Client: The binder covers a helix and its neighboring strand and loops on UPF0102 protein HMPREF9334_00345, from Bacillota.

The target sequence is MNNKHLGDRGESCAEEYLRRQGYRILMRNYRTKIGEIDLIADDHGTLVFIEVKTRSSVRYGVPAEAVNYKKRQKIIQTAYWYLYEQRRENTICRFDVLEVYAIGDSWNVHQIKGAFET

The starting 82-residue minibinder is REFNLKEFEKNFDFDVDELVDDIKKEGLTIESLIKMDDNELKKVPYELMGHLLHIYFYYFKFNPNASIKDFLKYFRKYMRER

The predicted pose of the binder on its target:
């Protein structure tokens, strides 16, 4: 499976996982000229901006990869643009990373809540 | 606890002087930004506005109910007194 198809399925898997956890998906693939956010969801009144990372294998000794500093800043700026346009400056929000592991036919999600300091 | 712009610069490796220079390069001033309505602000280049919004939301954490204009007025005063 190529990376594009793996990523698309990974985002679908993450979305399904979040719905099972009681999240409401508000937006998929939110894009601006400065960046993009994979998923925007509501977690019982908390607005969650989500980066999805899909892996086709578990590499020995590799920890959960943190989103690099520059990409993190772009995600934060993009999320704040969303909040400004929606007039939701006072909304409680969080930035999560969802790691999706595609091992054979098995698709597992590991959610890292509050992965970014803002 | 109070908003501290120098703390923001340090925590996010942000250069406020560079931001002011970028504003000038667009033919703008902090004063002109204060006078803009929401439709005009949406026409500010995305990268410049993205930086302004980042500081504004950090400012908002210490100043709930502040508008972007309230932040811009604070920013103007900060730059005058620096």
């Amino acid at each position: 499976m190529n990376n594009k198809h793996l990523g698309d399925r990974g985002e679908s898997c993450a979305e399904e996982y979040l719905r099972r956890q009681g999240y409401r998906i508000l937006m998929r693939n939110y894009r601006t000229k400065i960046g993009e956010i994979d998923l925007i969801a509501d977690d019982h009144g908390t607005l969650v901006f989500i980066e999805v990372k899909t892996r086709s294998s578990v590499r020995y000794g590799v920890p959960a990869e943190a989103v690099n500093y520059k990409k993190r800043q772009k995600i934060i700026q993009t999320a704040y643009w969303y909040l400004y346009e929606q007039r939701r400056e006072n909304t409680i929000c969080r930035f999560d990373v969802l790691e999706v592991y595609a091992i054979g036919d098995s698709w597992n999600v590991h959610q890292i809540k509050g992965a970014f300091e803002t | 606890r109070e908003f501290n712009l120098k703390e923001f610069e340090k925590n996010f490796d942000f250069d406020v002087d560079e931001l002011v220079d970028d504003i000038k390069k667009e033919g703008l001033t902090i004063e002109s930004l204060i006078k803009m309505d929401d439709n005009e602000l949406k026409k500010v280049p995305y990268e410049l506005m993205g930086h302004l919004l980042h500081i504004y939301f950090y400012y908002f954490k210490f100043n709930p109910n502040a508008s972007i204009k309230d932040f811009l007025k604070y920013f103007r005063k900060y730059m005058r007194e620096r």

How do they meet?

Consultant: All structures and binding outcomes here are computed, not measured. The binder's fifth helix lies against target Tyr80, Trp81 and Tyr84, with polar Gln77, Glu89 and Asn90 around them.

Client: Does mutating binder Phe57 to Tyr and Tyr58 to His make the association less stable?

Consultant: Yes, it is predicted to be less stable, so the start remains the current lead. Phe57 rests against target Tyr80, Leu83 and Glu89, while Tyr58 grazes target Thr118. The variant has no reliable placement, and neither mutation can be blamed alone.

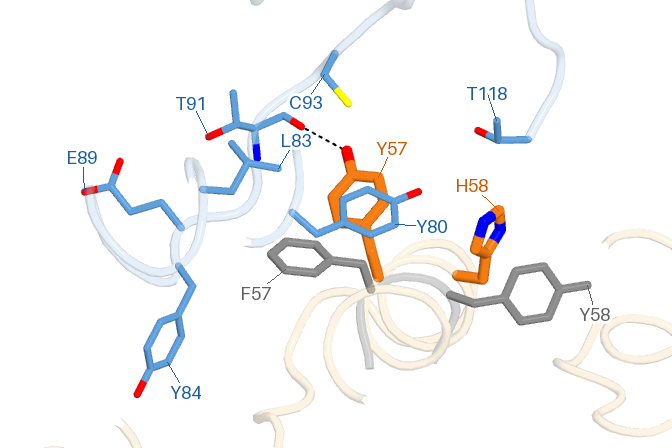
Phe57 to Tyr and Tyr58 to His, old side chains gray and new orange, with target Tyr80, Leu83, Glu89 and Thr118 in blue. Here and below, any dashes link polar atoms that lie close in one sampled model; the text goes by what most predictions agree on, which may be fewer bonds.

Client: Would you keep or drop binder Tyr46 to Glu with His54 to Trp?

Consultant: Either way; predicted binding hardly shifts, and the current lead stays. Tyr46 touches target Thr32, Lys33 and Trp81; glutamate hydrogen-bonds to the Lys33 backbone and touches Ile34 and Trp81. Position 54 trades target Ile76 for Gln73 and Gln77, keeping Tyr80.

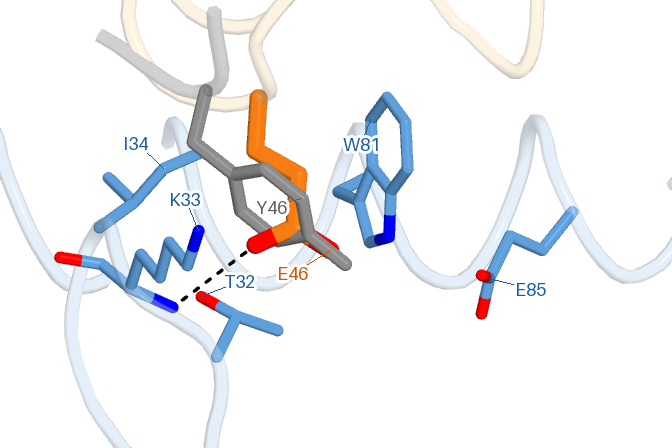
Tyr46 to Glu, with target Thr32, Lys33, Ile34 and Trp81.

Client: Might you tell me whether Met49 to Ser makes this a weaker binder?

Consultant: Yes, a weaker one in the prediction. Methionine lies against target Trp81 and Tyr84, and with serine the binding arrangement is uncertain. A short polar side chain probably cannot cover those rings.

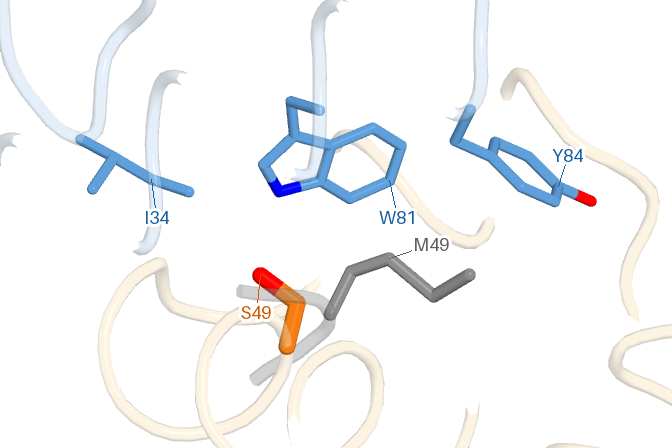
Met49 to Ser, with target Ile34, Trp81 and Tyr84.

Client: Could binder Leu53 to Tyr weaken the interaction?

Consultant: Yes, it is expected to. Leucine nestles among target Tyr80, Trp81 and Tyr84. Tyrosine may be too bulky there, though the variant yields no trustworthy structure to show it.

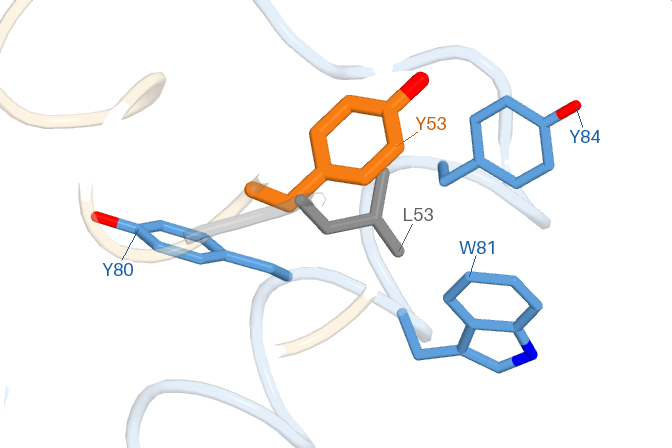
Leu53 to Tyr, with target Tyr80, Trp81 and Tyr84.

Client: Is binder Asn11 to Lys an upgrade over the current lead?

Consultant: Yes, a large predicted upgrade, and it becomes the current lead. In the binder's first helix, asparagine has no lasting target contact, whereas lysine reaches target Glu117. Its length and positive charge plausibly suit that acidic loop residue.

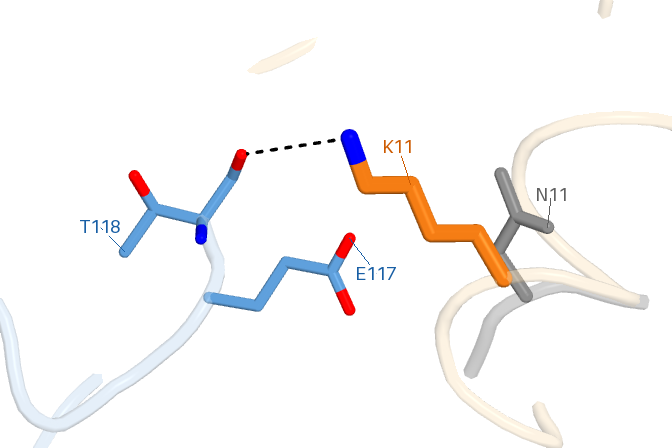
Asn11 to Lys, with target Glu117 and Thr118.

Client: Does binder His51 to Gln make the association less stable?

Consultant: No, the modelled association becomes more stable, so this step carries forward. Histidine hydrogen-bonds to target Gln77, which glutamine only brushes. Elsewhere, a backbone hydrogen bond appears between binder Tyr46 and target Trp81, so the benefit may be indirect.

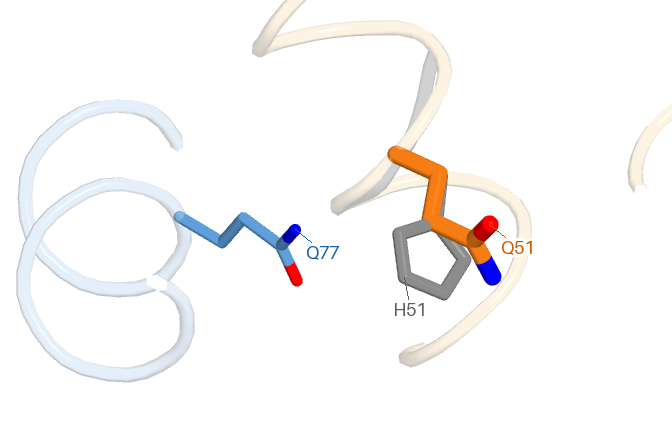
His51 to Gln, with target Gln77.

Client: Would you keep or drop binder Tyr56 to Asn?

Consultant: Drop it; predicted binding suffers badly. Tyrosine leans on target Glu89, and the variant cannot be placed with confidence. Asparagine may be too small to replace the ring against that loop.

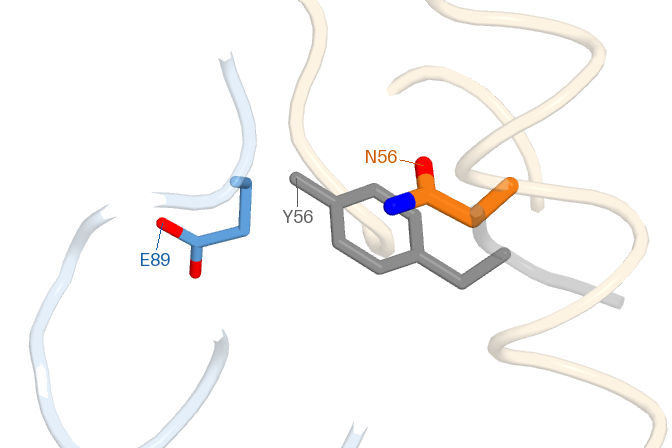
Tyr56 to Asn, with target Glu89.

Client: I wonder whether Gly50 to Gln makes this a weaker binder.

Consultant: Yes, far weaker, as modelled. Glycine sits just within reach of target Ile34, Gln77 and Trp81. Glutamine presses on Ile34, but binder Phe12 and Tyr46 lose backbone hydrogen bonds to target Gln73 and Trp81, and binder Glu47 loses its salt bridge to target Lys74. The added bulk probably shifts the binder.

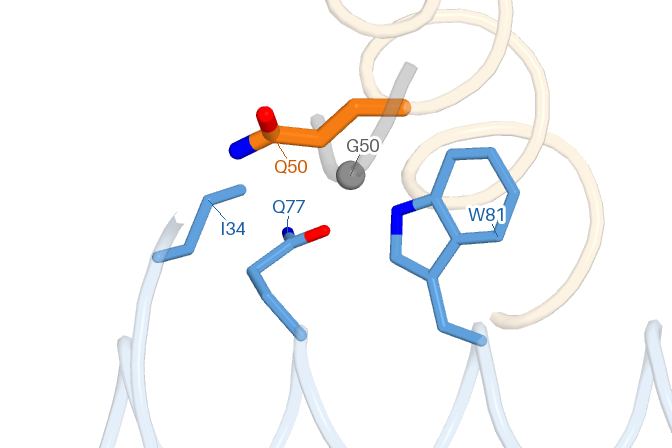
Gly50 to Gln, with target Ile34, Gln77 and Trp81.

Client: Could binder Leu53 to Ala weaken the interaction?

Consultant: Yes, the predicted weakening is severe, and no dependable arrangement emerges. Alanine presumably leaves a hollow where leucine meets target Tyr80, Trp81 and Tyr84. Together with the tyrosine result, this suggests a preferred size.

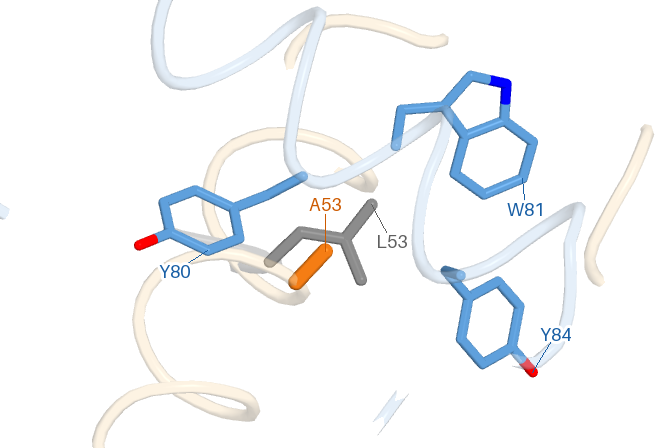
Leu53 to Ala, with target Tyr80, Trp81 and Tyr84.

Client: Is binder Phe60 to His an upgrade over the current lead?

Consultant: Yes, a computed upgrade, and it joins the current lead. Phenylalanine touches target Glu89 and Asn90; histidine lies against Asn90 and hydrogen-bonds to it, which likely suits this polar loop. Meanwhile, binder Tyr46 gains contact with target Ile34 but loses its bond to Trp81, and binder Glu47 loses its salt bridge.

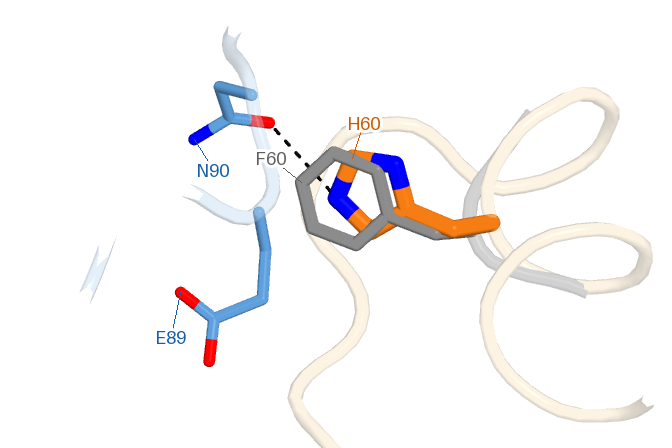
Phe60 to His, with target Glu89 and Asn90.

Client: Does binder Tyr56 to Glu make the association less stable?

Consultant: Yes, much less stable in the prediction. The contact with target Glu89 disappears, as do binder Lys11's backbone hydrogen bond to target Tyr69 and binder His54's contact with target Gln77. Charge repulsion may contribute, but neutral asparagine also fares badly, pointing to loss of the ring.

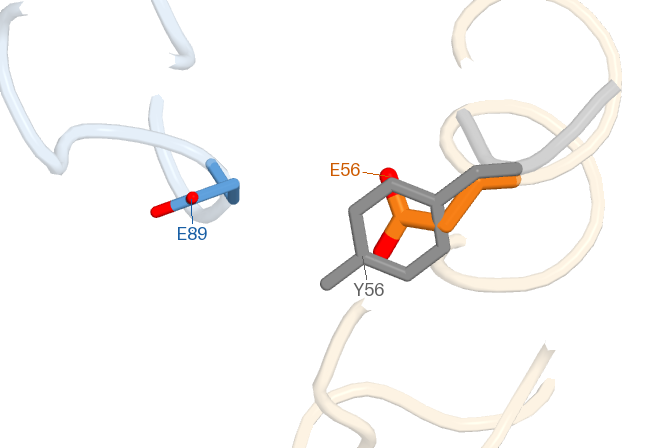
Tyr56 to Glu, with target Glu89.

Client: Would you keep or drop binder Leu53 to Val?

Consultant: Either way; expected binding is similar, so leucine stays. Valine still meets target Tyr80, Trp81 and Tyr84. Binder Tyr56 and Phe57 gain contact with Tyr84 as binder Met49 loses it, perhaps evening things out.

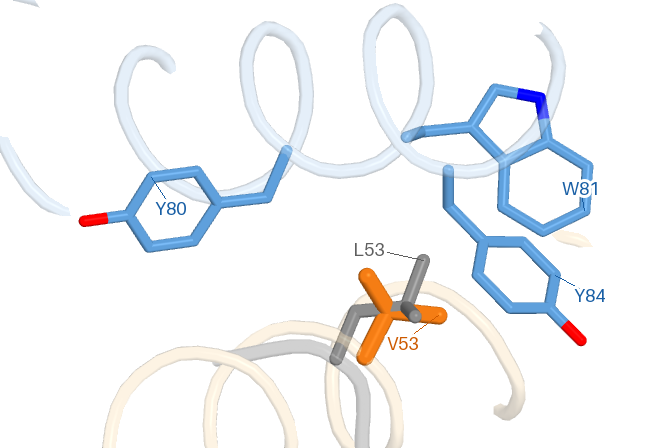
Leu53 to Val, with target Tyr80, Trp81 and Tyr84.

Client: Might you tell me whether Phe57 to Leu makes this a weaker binder?

Consultant: Yes, it is predicted to be far weaker. Leucine touches the same target Tyr80, Leu83 and Glu89, so those contacts don't explain it. Binder Lys11 loses its backbone bond to target Tyr69, and binder Met49 loses target Tyr84, suggesting that the flat ring helps seat the binder.

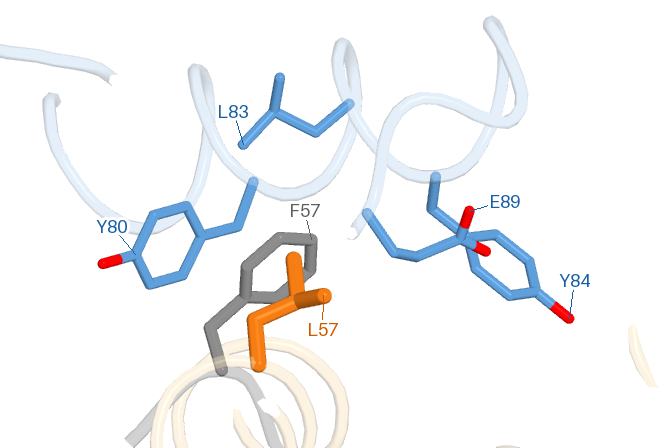
Phe57 to Leu, with target Tyr80, Leu83, Tyr84 and Glu89.

Client: Could binder Lys42 to Gly with Leu53 to Ile weaken the interaction?

Consultant: Unlikely; it is expected to stay similar, and the current lead stands. Glycine removes a positive charge near target Arg87 and makes no steady contact. Isoleucine keeps leucine's aromatic partners, while binder Tyr56 and Phe57 pick up target Tyr84. Any relief of repulsion brings no net gain in this pair.

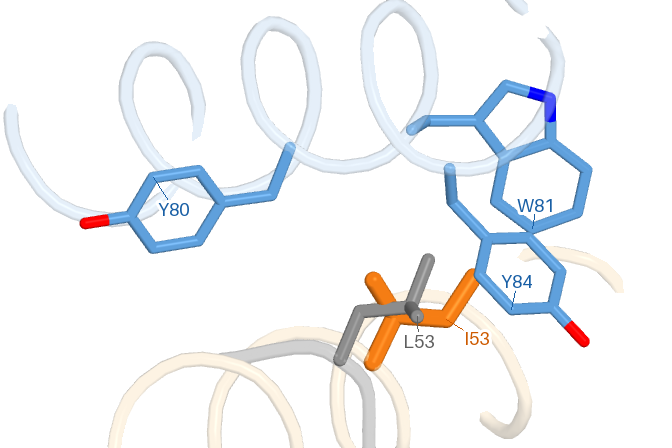
Leu53 to Ile, with target Tyr80, Trp81 and Tyr84.

Client: Is binder Asp13 to Gly with Tyr46 to Gln an upgrade?

Consultant: Yes, a predicted upgrade, and both enter the current lead. In a binder loop, glycine keeps aspartate's backbone hydrogen bond to target Tyr69 but no longer nestles against it, and binder Lys11 loses its bond there. Tyr46 touches target Lys33 and Ile34; glutamine hydrogen-bonds to the Lys33 backbone and meets Ile34 and Trp81. Its amide may suit that exposed backbone, but this step isolates neither mutation.

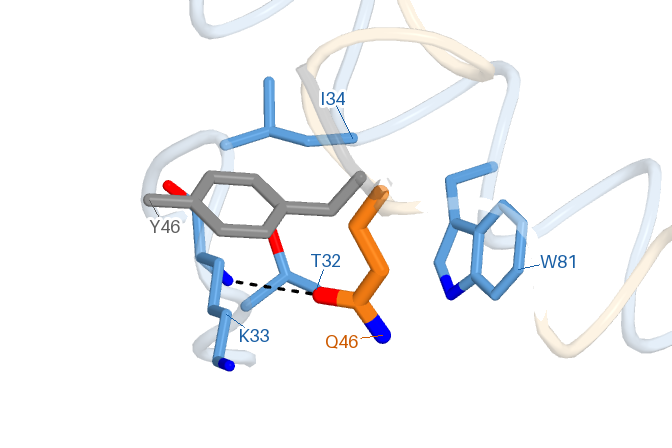
Tyr46 to Gln, with target Lys33, Ile34 and Trp81.

Client: Does binder Phe12 to Thr with Tyr58 to Arg make the association less stable?

Consultant: No, computed stability is about the same, and neither carries forward. Position 12 keeps its backbone bond to target Tyr69 but loses Gln73. Both positions lose touch with target Thr118, and binder Lys61 loses its hydrogen bonds there. A new salt bridge from binder Glu18 to target Lys70 may compensate, along with binder Tyr56 and Phe57 reaching target Tyr84.

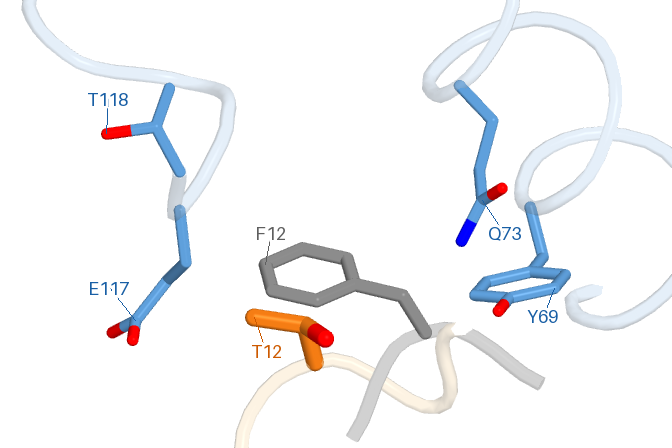
Phe12 to Thr, with target Tyr69, Gln73 and Thr118.

Client: Would you keep or drop binder Gln51 to Ser?

Consultant: Either way; predicted binding holds about level, so glutamine stays. Both only skim target Gln77, suggesting that the earlier gain comes from removing histidine.

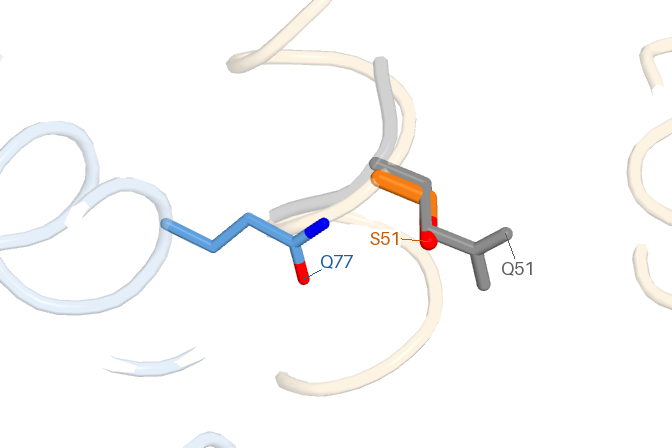
Gln51 to Ser, with target Gln77.

Client: Which design ranks best overall?

Consultant: The one carrying Asn11 to Lys, Asp13 to Gly, Tyr46 to Gln, His51 to Gln and Phe60 to His. Its predicted binding is far better than the start's, with a confidently modelled interface.

Its sequence is REFNLKEFEKKFGFDVDELVDDIKKEGLTIESLIKMDDNELKKVPQELMGQLLHIYFYYHKFNPNASIKDFLKYFRKYMRER

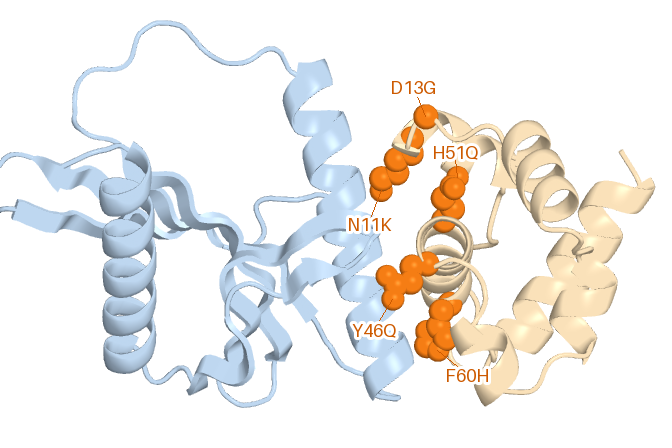
The final complex, target pale blue and binder pale orange, with side chains that differ from the start as orange spheres.

Client: What does this target want from a binder?

Consultant: The predictions favor a hydrophobic helix face over target Tyr80, Trp81, Leu83 and Tyr84. On the binder, that means methionine at 49, a medium aliphatic residue at 53 (leucine, valine or isoleucine) and phenylalanine at 57, with tyrosine retained at 56 and glycine leaving room at 50.

Around that core, they favor binder Lys11 by target Glu117, binder His60 bonding to target Asn90, glutamine or serine at 51, and Gly13 together with Gln46. The best design also retains binder Asp38's salt bridge to target Arg87, and binder His54 and Lys61 hydrogen-bond to target Gln77 and Thr118, though no step tests these alone.

They disfavor serine at 49, glutamine's bulk at 50, a tiny or oversized residue at 53, and giving up the ring at 56 or 57.